Designing a minibinder against a DUF4325 domain-containing protein

A leucine on one of the target's helices stood out in this site, touched by both the first and third helices of a 79-residue minibinder. The target was a DUF4325 domain-containing protein from Flavobacteriaceae, possibly a single domain of it.

Target sequence: MKISVLDIIKSELATNLTDGSVLFEAIKSHKPSEITISFVGVRRISTLFLNESIGQYAMNNATDIQELKFEYPAGKEMFSFKVNDVIENALMGDEYDTLIDNALLSM

Starting binder: SKELENAVEMFIKFIRTTLREAIQHKSPALMRLLEAAVADYKKYKDNAEKLRELLDMYQKEYAEIEEKVDAEVERRAHN

Backbone model:
């Protein structure tokens, strides 16, 4: 099943947390092997969007995440780099969460 | 309230991502953005409407900085 980011968020700019949540809700119930996420038609992506969507999905599907397939627009080579980076970071777990919470509490 | 909890959660997600990216790319611009966001969070953490307004602004600024960081990464990868 192909899931179009463009169609799901209704925007060529995949750059904010809210749109990331929308994509996450659209994919969260599917197994990684069942879906292909397509970035065709998307002009820009942000790690804010990616962490909230694909990063959260990877944390919830860590054992199967390697089966998740992607389709990227031509000429957007940074897209795959960013997606892979977000997944790798998500699989390392929440090592920054405690540091951030402590910094906010101390500040 | 659920509105405040969601606004806080989203703002913290912004801070978390900005911190990680600032460190990973050694970006002074992202560090400055992070410092501003943390200061605003401490000031407005009980005001959902203000947090949402600030988050919208910060996400736009983040995108501008991210574009420049991405261009630098791509330039280095080709050289």
């Amino acid at each position: 099943m192909k899931i179009s980011v463009l169609d799901i968020i209704k925007s060529e700019l995949a750059t904010n947390l809210t749109d990331g949540s929308v994509l996450f809700e659209a994919i969260k119930s599917h197994k990684p092997s069942e879906i292909t996420i397509s970035f065709v038609g998307v002009r820009r992506i942000s790690t804010l969007f990616l962490n909230e969507s694909i990063g959260q999905y990877a944390m919830n599907n860590a054992t199967d995440i390697q089966e998740l397939k992607f389709e990227y627009p031509a000429g957007k080579e940074m897209f795959s780099f960013k997606v892979n980076d977000v997944i790798e970071n998500a699989l390392m777990g929440d090592e920054y969460d405690t540091l951030i919470d402590n910094a906010l509490l101390s500040m | 309230s659920k509105e405040l909890e969601n606004a806080v959660e989203m703002f913290i997600k912004f801070i978390r991502t900005t911190l990680r990216e600032a460190i990973q790319h050694k970006s002074p611009a992202l560090m400055r953005l992070l410092e501003a966001a943390v200061a605003d969070y401490k000031k407005y953490k009980d005001n959902a409407e203000k947090l949402r307004e600030l988050l919208d602004m910060y996400q736009k600024e983040y995108a501008e900085i991210e574009e420049k960081v991405d261009a630098e990464v791509e330039r280095r990868a080709h050289n």

All structures and binding outcomes here came from computed predictions, and none was measured. Each variant added one mutation to the running best, initially the starting binder.

The first variant was L55Y, in binder helix 3, which sharply lowered predicted affinity relative to the running best. Both side chains rested against target L17, but binder M10 lost its contact with that leucine and binder T17 lost target T47. The bulkier ring may have disturbed nearby packing, outweighing a new hydrogen bond from binder Q24 to target N89.

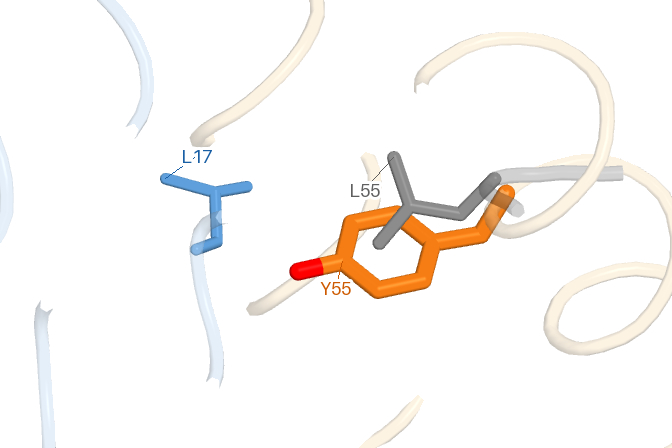
L55Y beside target L17, with the old side chain in gray, the new one in orange and the target in blue. The close-ups each come from a single predicted structure, whose polar contacts are dashed; the text goes by what most predictions agree on, which may be fewer bonds.

The Q59A mutation in helix 3 seemed to hurt predicted binding. Glutamine had lain against target N16, L17 and L48 and hydrogen-bonded to the L17 backbone, whereas alanine only grazed L48. A methyl group probably could not replace either the reach or the amide.

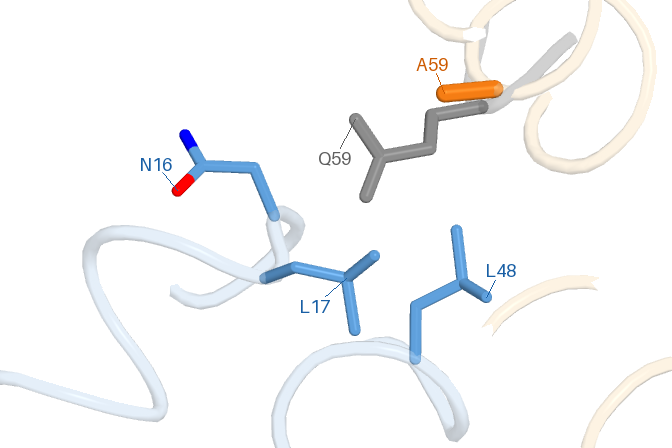
Q59A with target N16, L17 and L48.

With E74M, late in helix 3, the modelled complex seemed more tightly bound. Glutamate had contacted target M78, while methionine reached E77 as well, and binder Q24 gained a hydrogen bond to target N89. A nonpolar chain plausibly suited M78 and removed a negative charge near E77. E74M was carried forward.

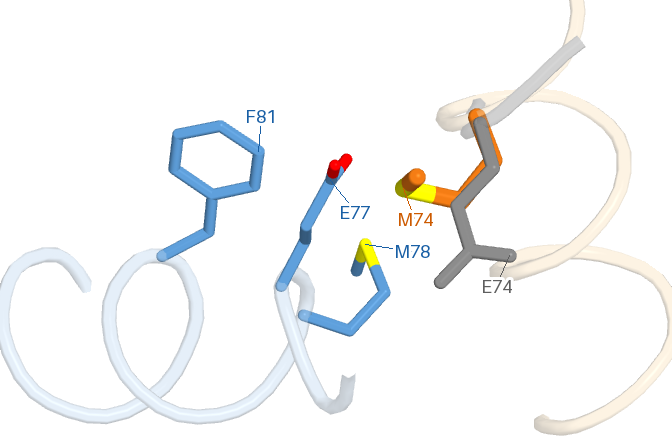
E74M with target E77, M78 and F81.

With I15L in helix 1, the binder was predicted to hold the target more avidly. Both isomers met target L104, so the contacts did not explain the gain, although leucine's greater preference for helices may have contributed. I15L joined E74M in the running best.

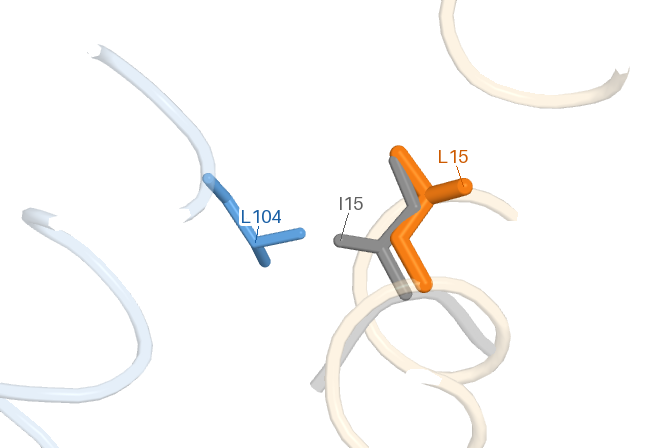
I15L beside target L104.

Against this running best, T17N in helix 1 kept predicted affinity near baseline. Asparagine preserved the contact with target L48 and the hydrogen bond to target N51 but gave up target T47, and binder E66 lost its hydrogen bond to target S46. Those losses appeared tolerable, but without a gain the mutation was not kept.

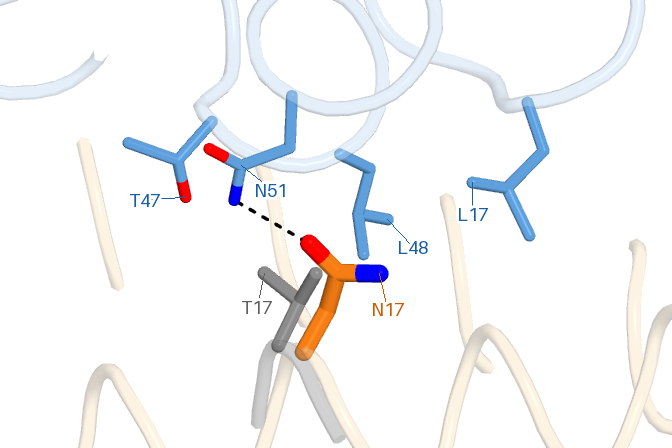
Binder T17N with target L17, T47, L48 and N51.

The R20F mutation in helix 1 seemed to do little to predicted binding. Arginine had touched target Y96 and formed a salt bridge with D97, while phenylalanine lay against target N89, Y96 and I100. Binder R16 took over the bridge to D97, perhaps compensating, and binder E66 again lost its bond to target S46.

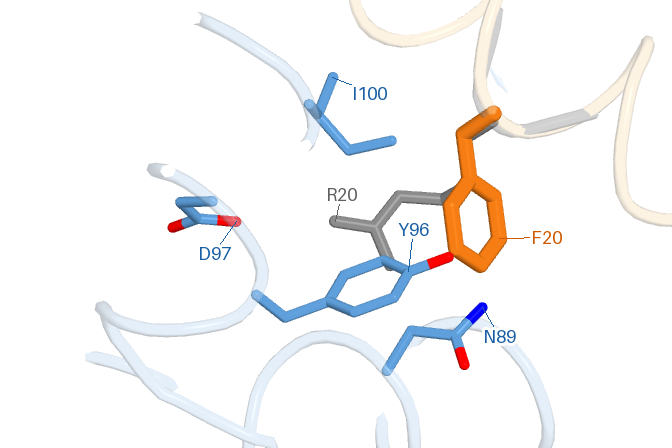
R20F with target N89, Y96, D97 and I100.

With A63V in helix 3, the computed complex appeared more tightly bound. Alanine had only brushed target R44, whereas valine settled against T15 in a target loop. Its extra methyl groups probably filled space that alanine had left empty. The running best became I15L/A63V/E74M.

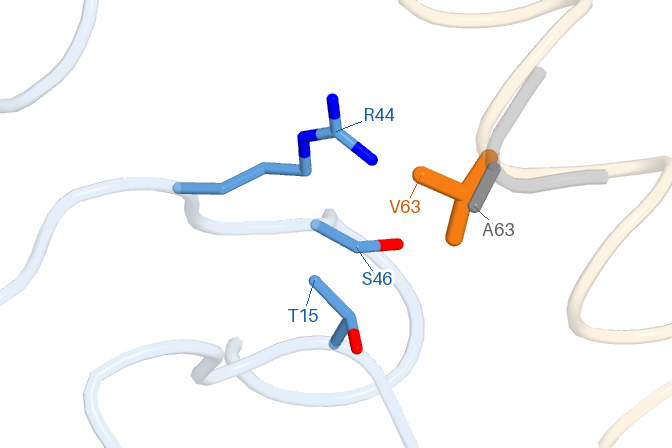
A63V with target T15, R44 and S46.

With F14Y in helix 1, the binder was expected to bind much as before. Either ring leaned on target L48, and the added hydroxyl found no partner on the target, suggesting that the shared aromatic surface was what this contact used.

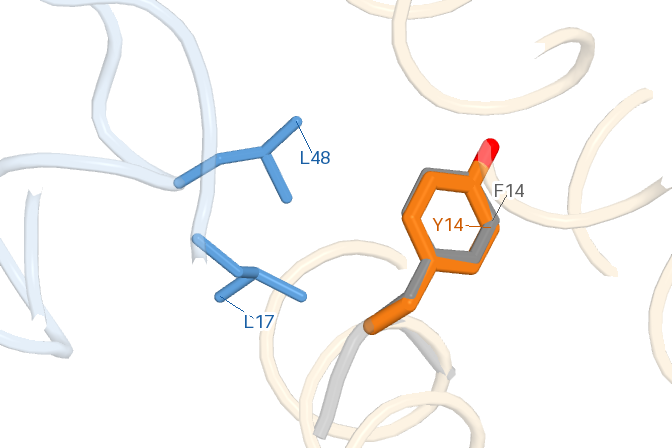
F14Y with target L17 and L48.

Compared with the running best, M74L in helix 3 left predicted affinity about level. Methionine by now contacted only target M78, and leucine touched both E77 and M78. The position seemed to prefer a nonpolar chain to glutamate without needing methionine in particular. Methionine stayed.

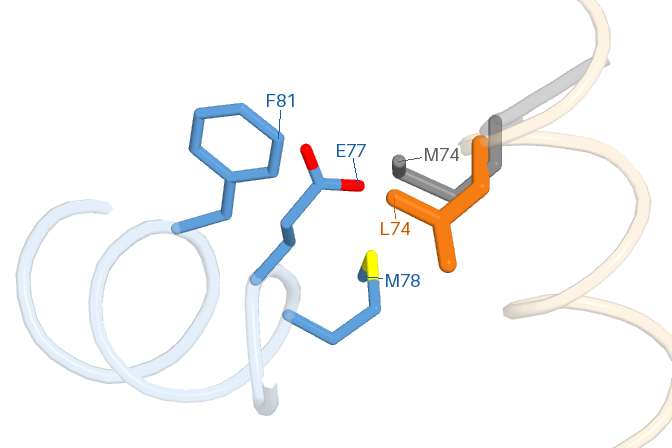
M74L with target E77, M78 and F81.

The Y62H mutation in helix 3 made no clear difference to modelled binding. Histidine stayed against target L48 but lacked tyrosine's hydrogen bond to target T47, and binder E66 lost its bond to target S46. Other shifts may have compensated: binder E21 hydrogen-bonded to T47 and escaped the like charge of target D85, E66 pressed against T47, and binder E64 formed a salt bridge with target R44.

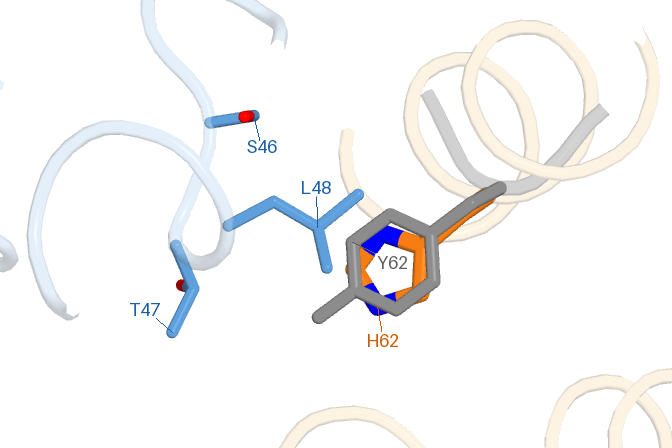
Y62H with target S46, T47 and L48.

With M10L in helix 1, the modelled complex seemed about as tightly bound. Methionine had rested on target L17, while leucine only skimmed target L17 and T18. Close packing from this position apparently contributed little, so its loss alone was unlikely to explain the L55Y result.

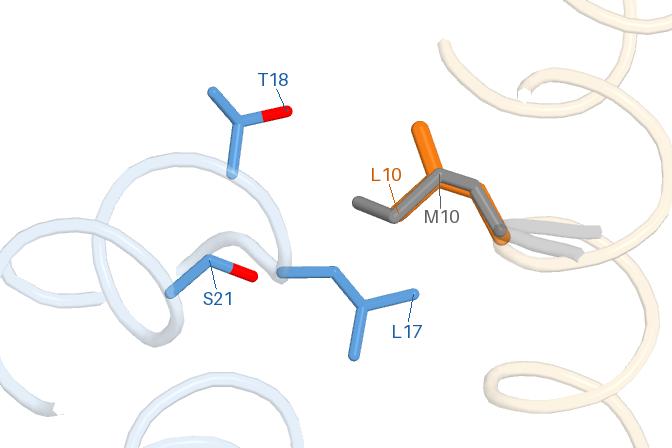
M10L with target L17, T18 and S21.

With E66D in helix 3, the binder was predicted to bind less avidly. Aspartate retained the hydrogen bond to the target T47 backbone and the salt bridge with target K82, but lost glutamate's bonds to the S46 and T47 side chains and its packing against S46 and K82. The charge was unchanged, so the shorter reach was the likely cause. A new salt bridge from binder E64 to target R44 did not make up the difference.

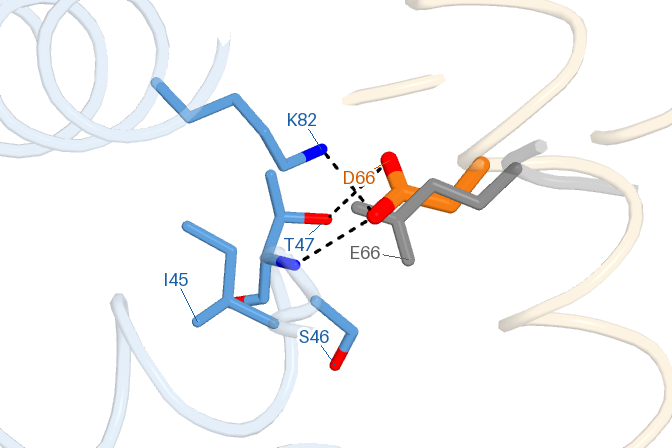
E66D with target I45, S46, T47 and K82.

Relative to the running best, M10R in helix 1 held predicted affinity near baseline. Arginine kept methionine's contact with target L17 and added packing and a hydrogen bond at target T18. Such a bond may do little more than repay the cost of displacing water and ordering a flexible chain.

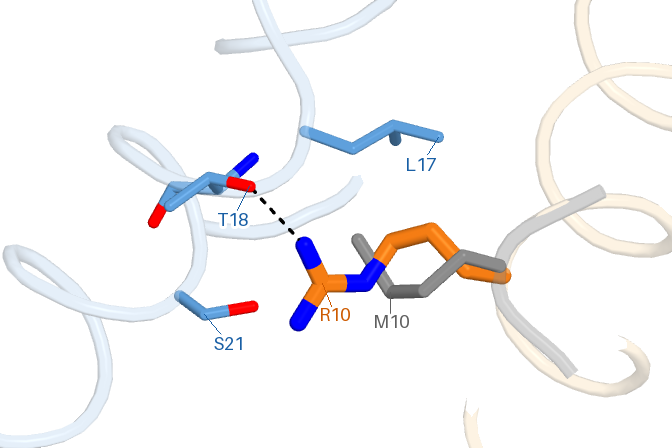
M10R with target L17, T18 and S21.

The R16V mutation in helix 1 appeared neutral for computed binding. Arginine had lain against target I100 and formed a salt bridge with D101, whereas valine contacted target L104. The new nonpolar contact may have roughly balanced what was lost.

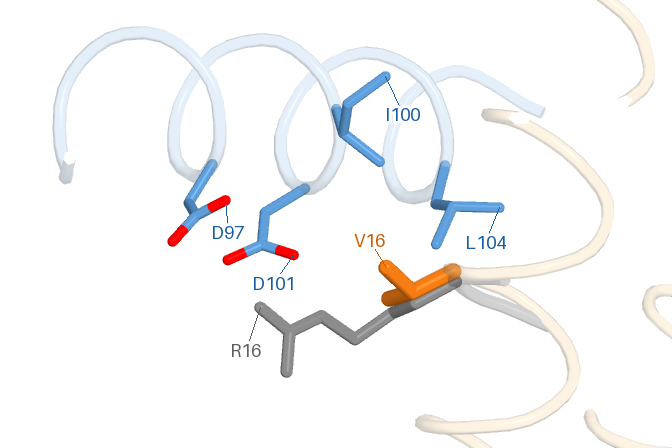
R16V with target D97, I100, D101 and L104.

With K13F in helix 1, the predicted complex seemed more loosely bound. Phenylalanine still touched target L17 and E52 and added N51, but the salt bridge to E52 was gone. Lysine probably suited this mixed patch because it offered a hydrocarbon stem to the leucine and a positive tip to the glutamate.

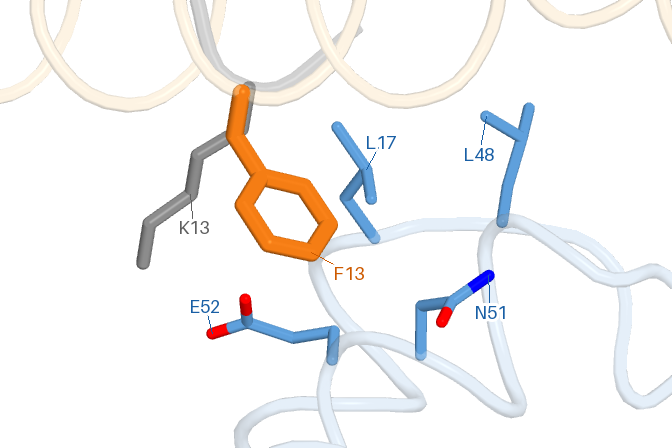
K13F with target L17, L48, N51 and E52.

With R20L in helix 1, the binder was expected to hold the target about as well as before. Leucine kept the contact with target Y96 and lost the salt bridge to target D97, which binder R16 again picked up. The two arginines may have covered for each other, though no variant removed both.

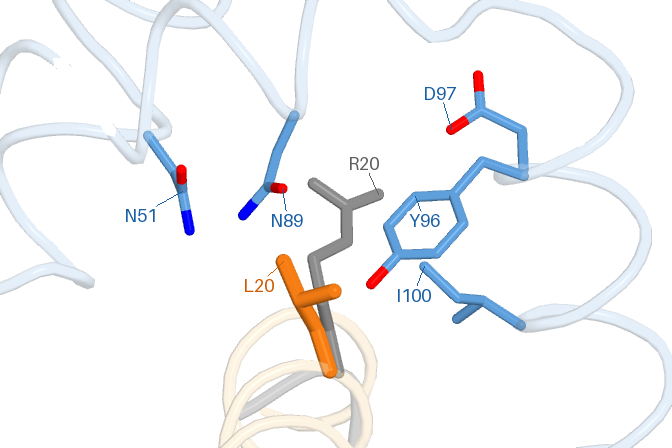
R20L with target N51, N89, Y96, D97 and I100.

With the running best as the baseline, E21Q in helix 1 left predicted affinity essentially unchanged. Glutamine stayed against target T47 and removed a negative charge near target D85, while binder E66 lost its hydrogen bond to target S46. Either the repulsion was mild or the two effects may have cancelled.

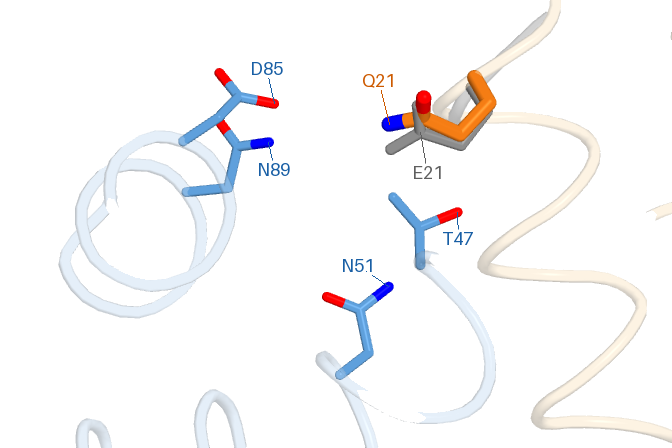
E21Q with target T47, N51, D85 and N89.

The M10Q mutation in helix 1 seemed neither to help nor to hurt predicted binding. Glutamine traded methionine's packing against target L17 for glancing contacts with target L17, S21 and E52, and binder E66 lost a hydrogen bond to target T47. Binder position 10 had thus tolerated nonpolar, charged and neutral polar chains alike.

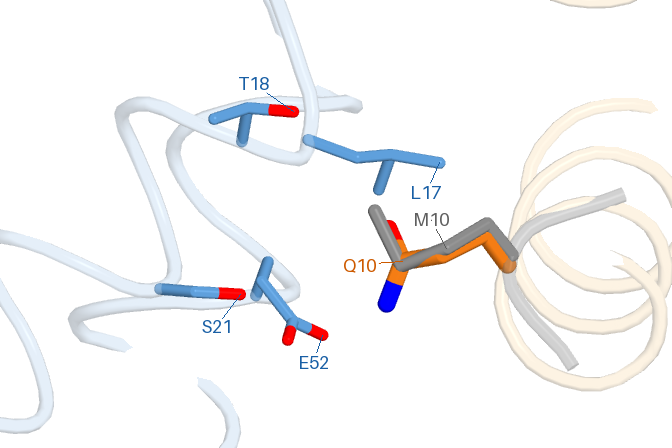
M10Q with target L17, T18, S21 and E52.

The best design overall was I15L/A63V/E74M. It was predicted to bind far better than the starting binder, and its interface was modelled with confidence.

Final binder: SKELENAVEMFIKFLRTTLREAIQHKSPALMRLLEAAVADYKKYKDNAEKLRELLDMYQKEYVEIEEKVDAEVMRRAHN

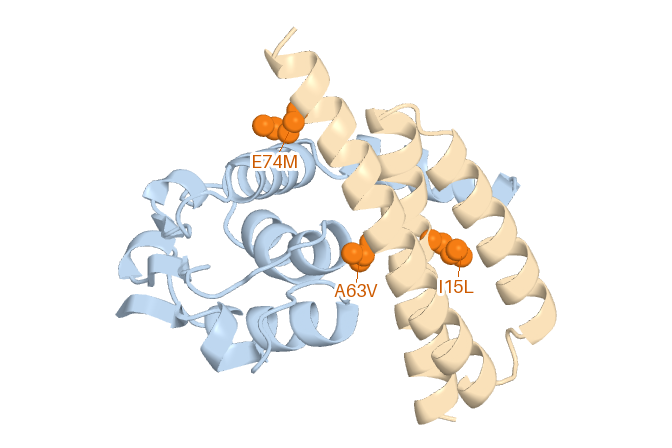
The final complex, with the target in pale blue, the binder in pale orange and the side chains changed by I15L/A63V/E74M as orange spheres.

Taken together, the predictions favored a binder anchored by long polar side chains: lysine at 13 for target E52, glutamine at 59 for the target L17 backbone, and glutamate at 66 for target S46, T47 and K82. Around these they favored nonpolar packing, with leucine at 15 against target L104, valine at 63 against target T15, methionine or leucine at 74 against target M78, and leucine at 55 against target L17.

Rings at binder positions 14 and 62 covered target L48, with some latitude in the kind of ring, and binder positions 10, 16, 17, 20 and 21 accepted the single mutations tried without clear benefit. The changes to avoid, according to the predictions, were a bulky tyrosine at 55 above all, shortening the side chains at 59 or 66, and trading the positive charge at 13 for an aromatic ring.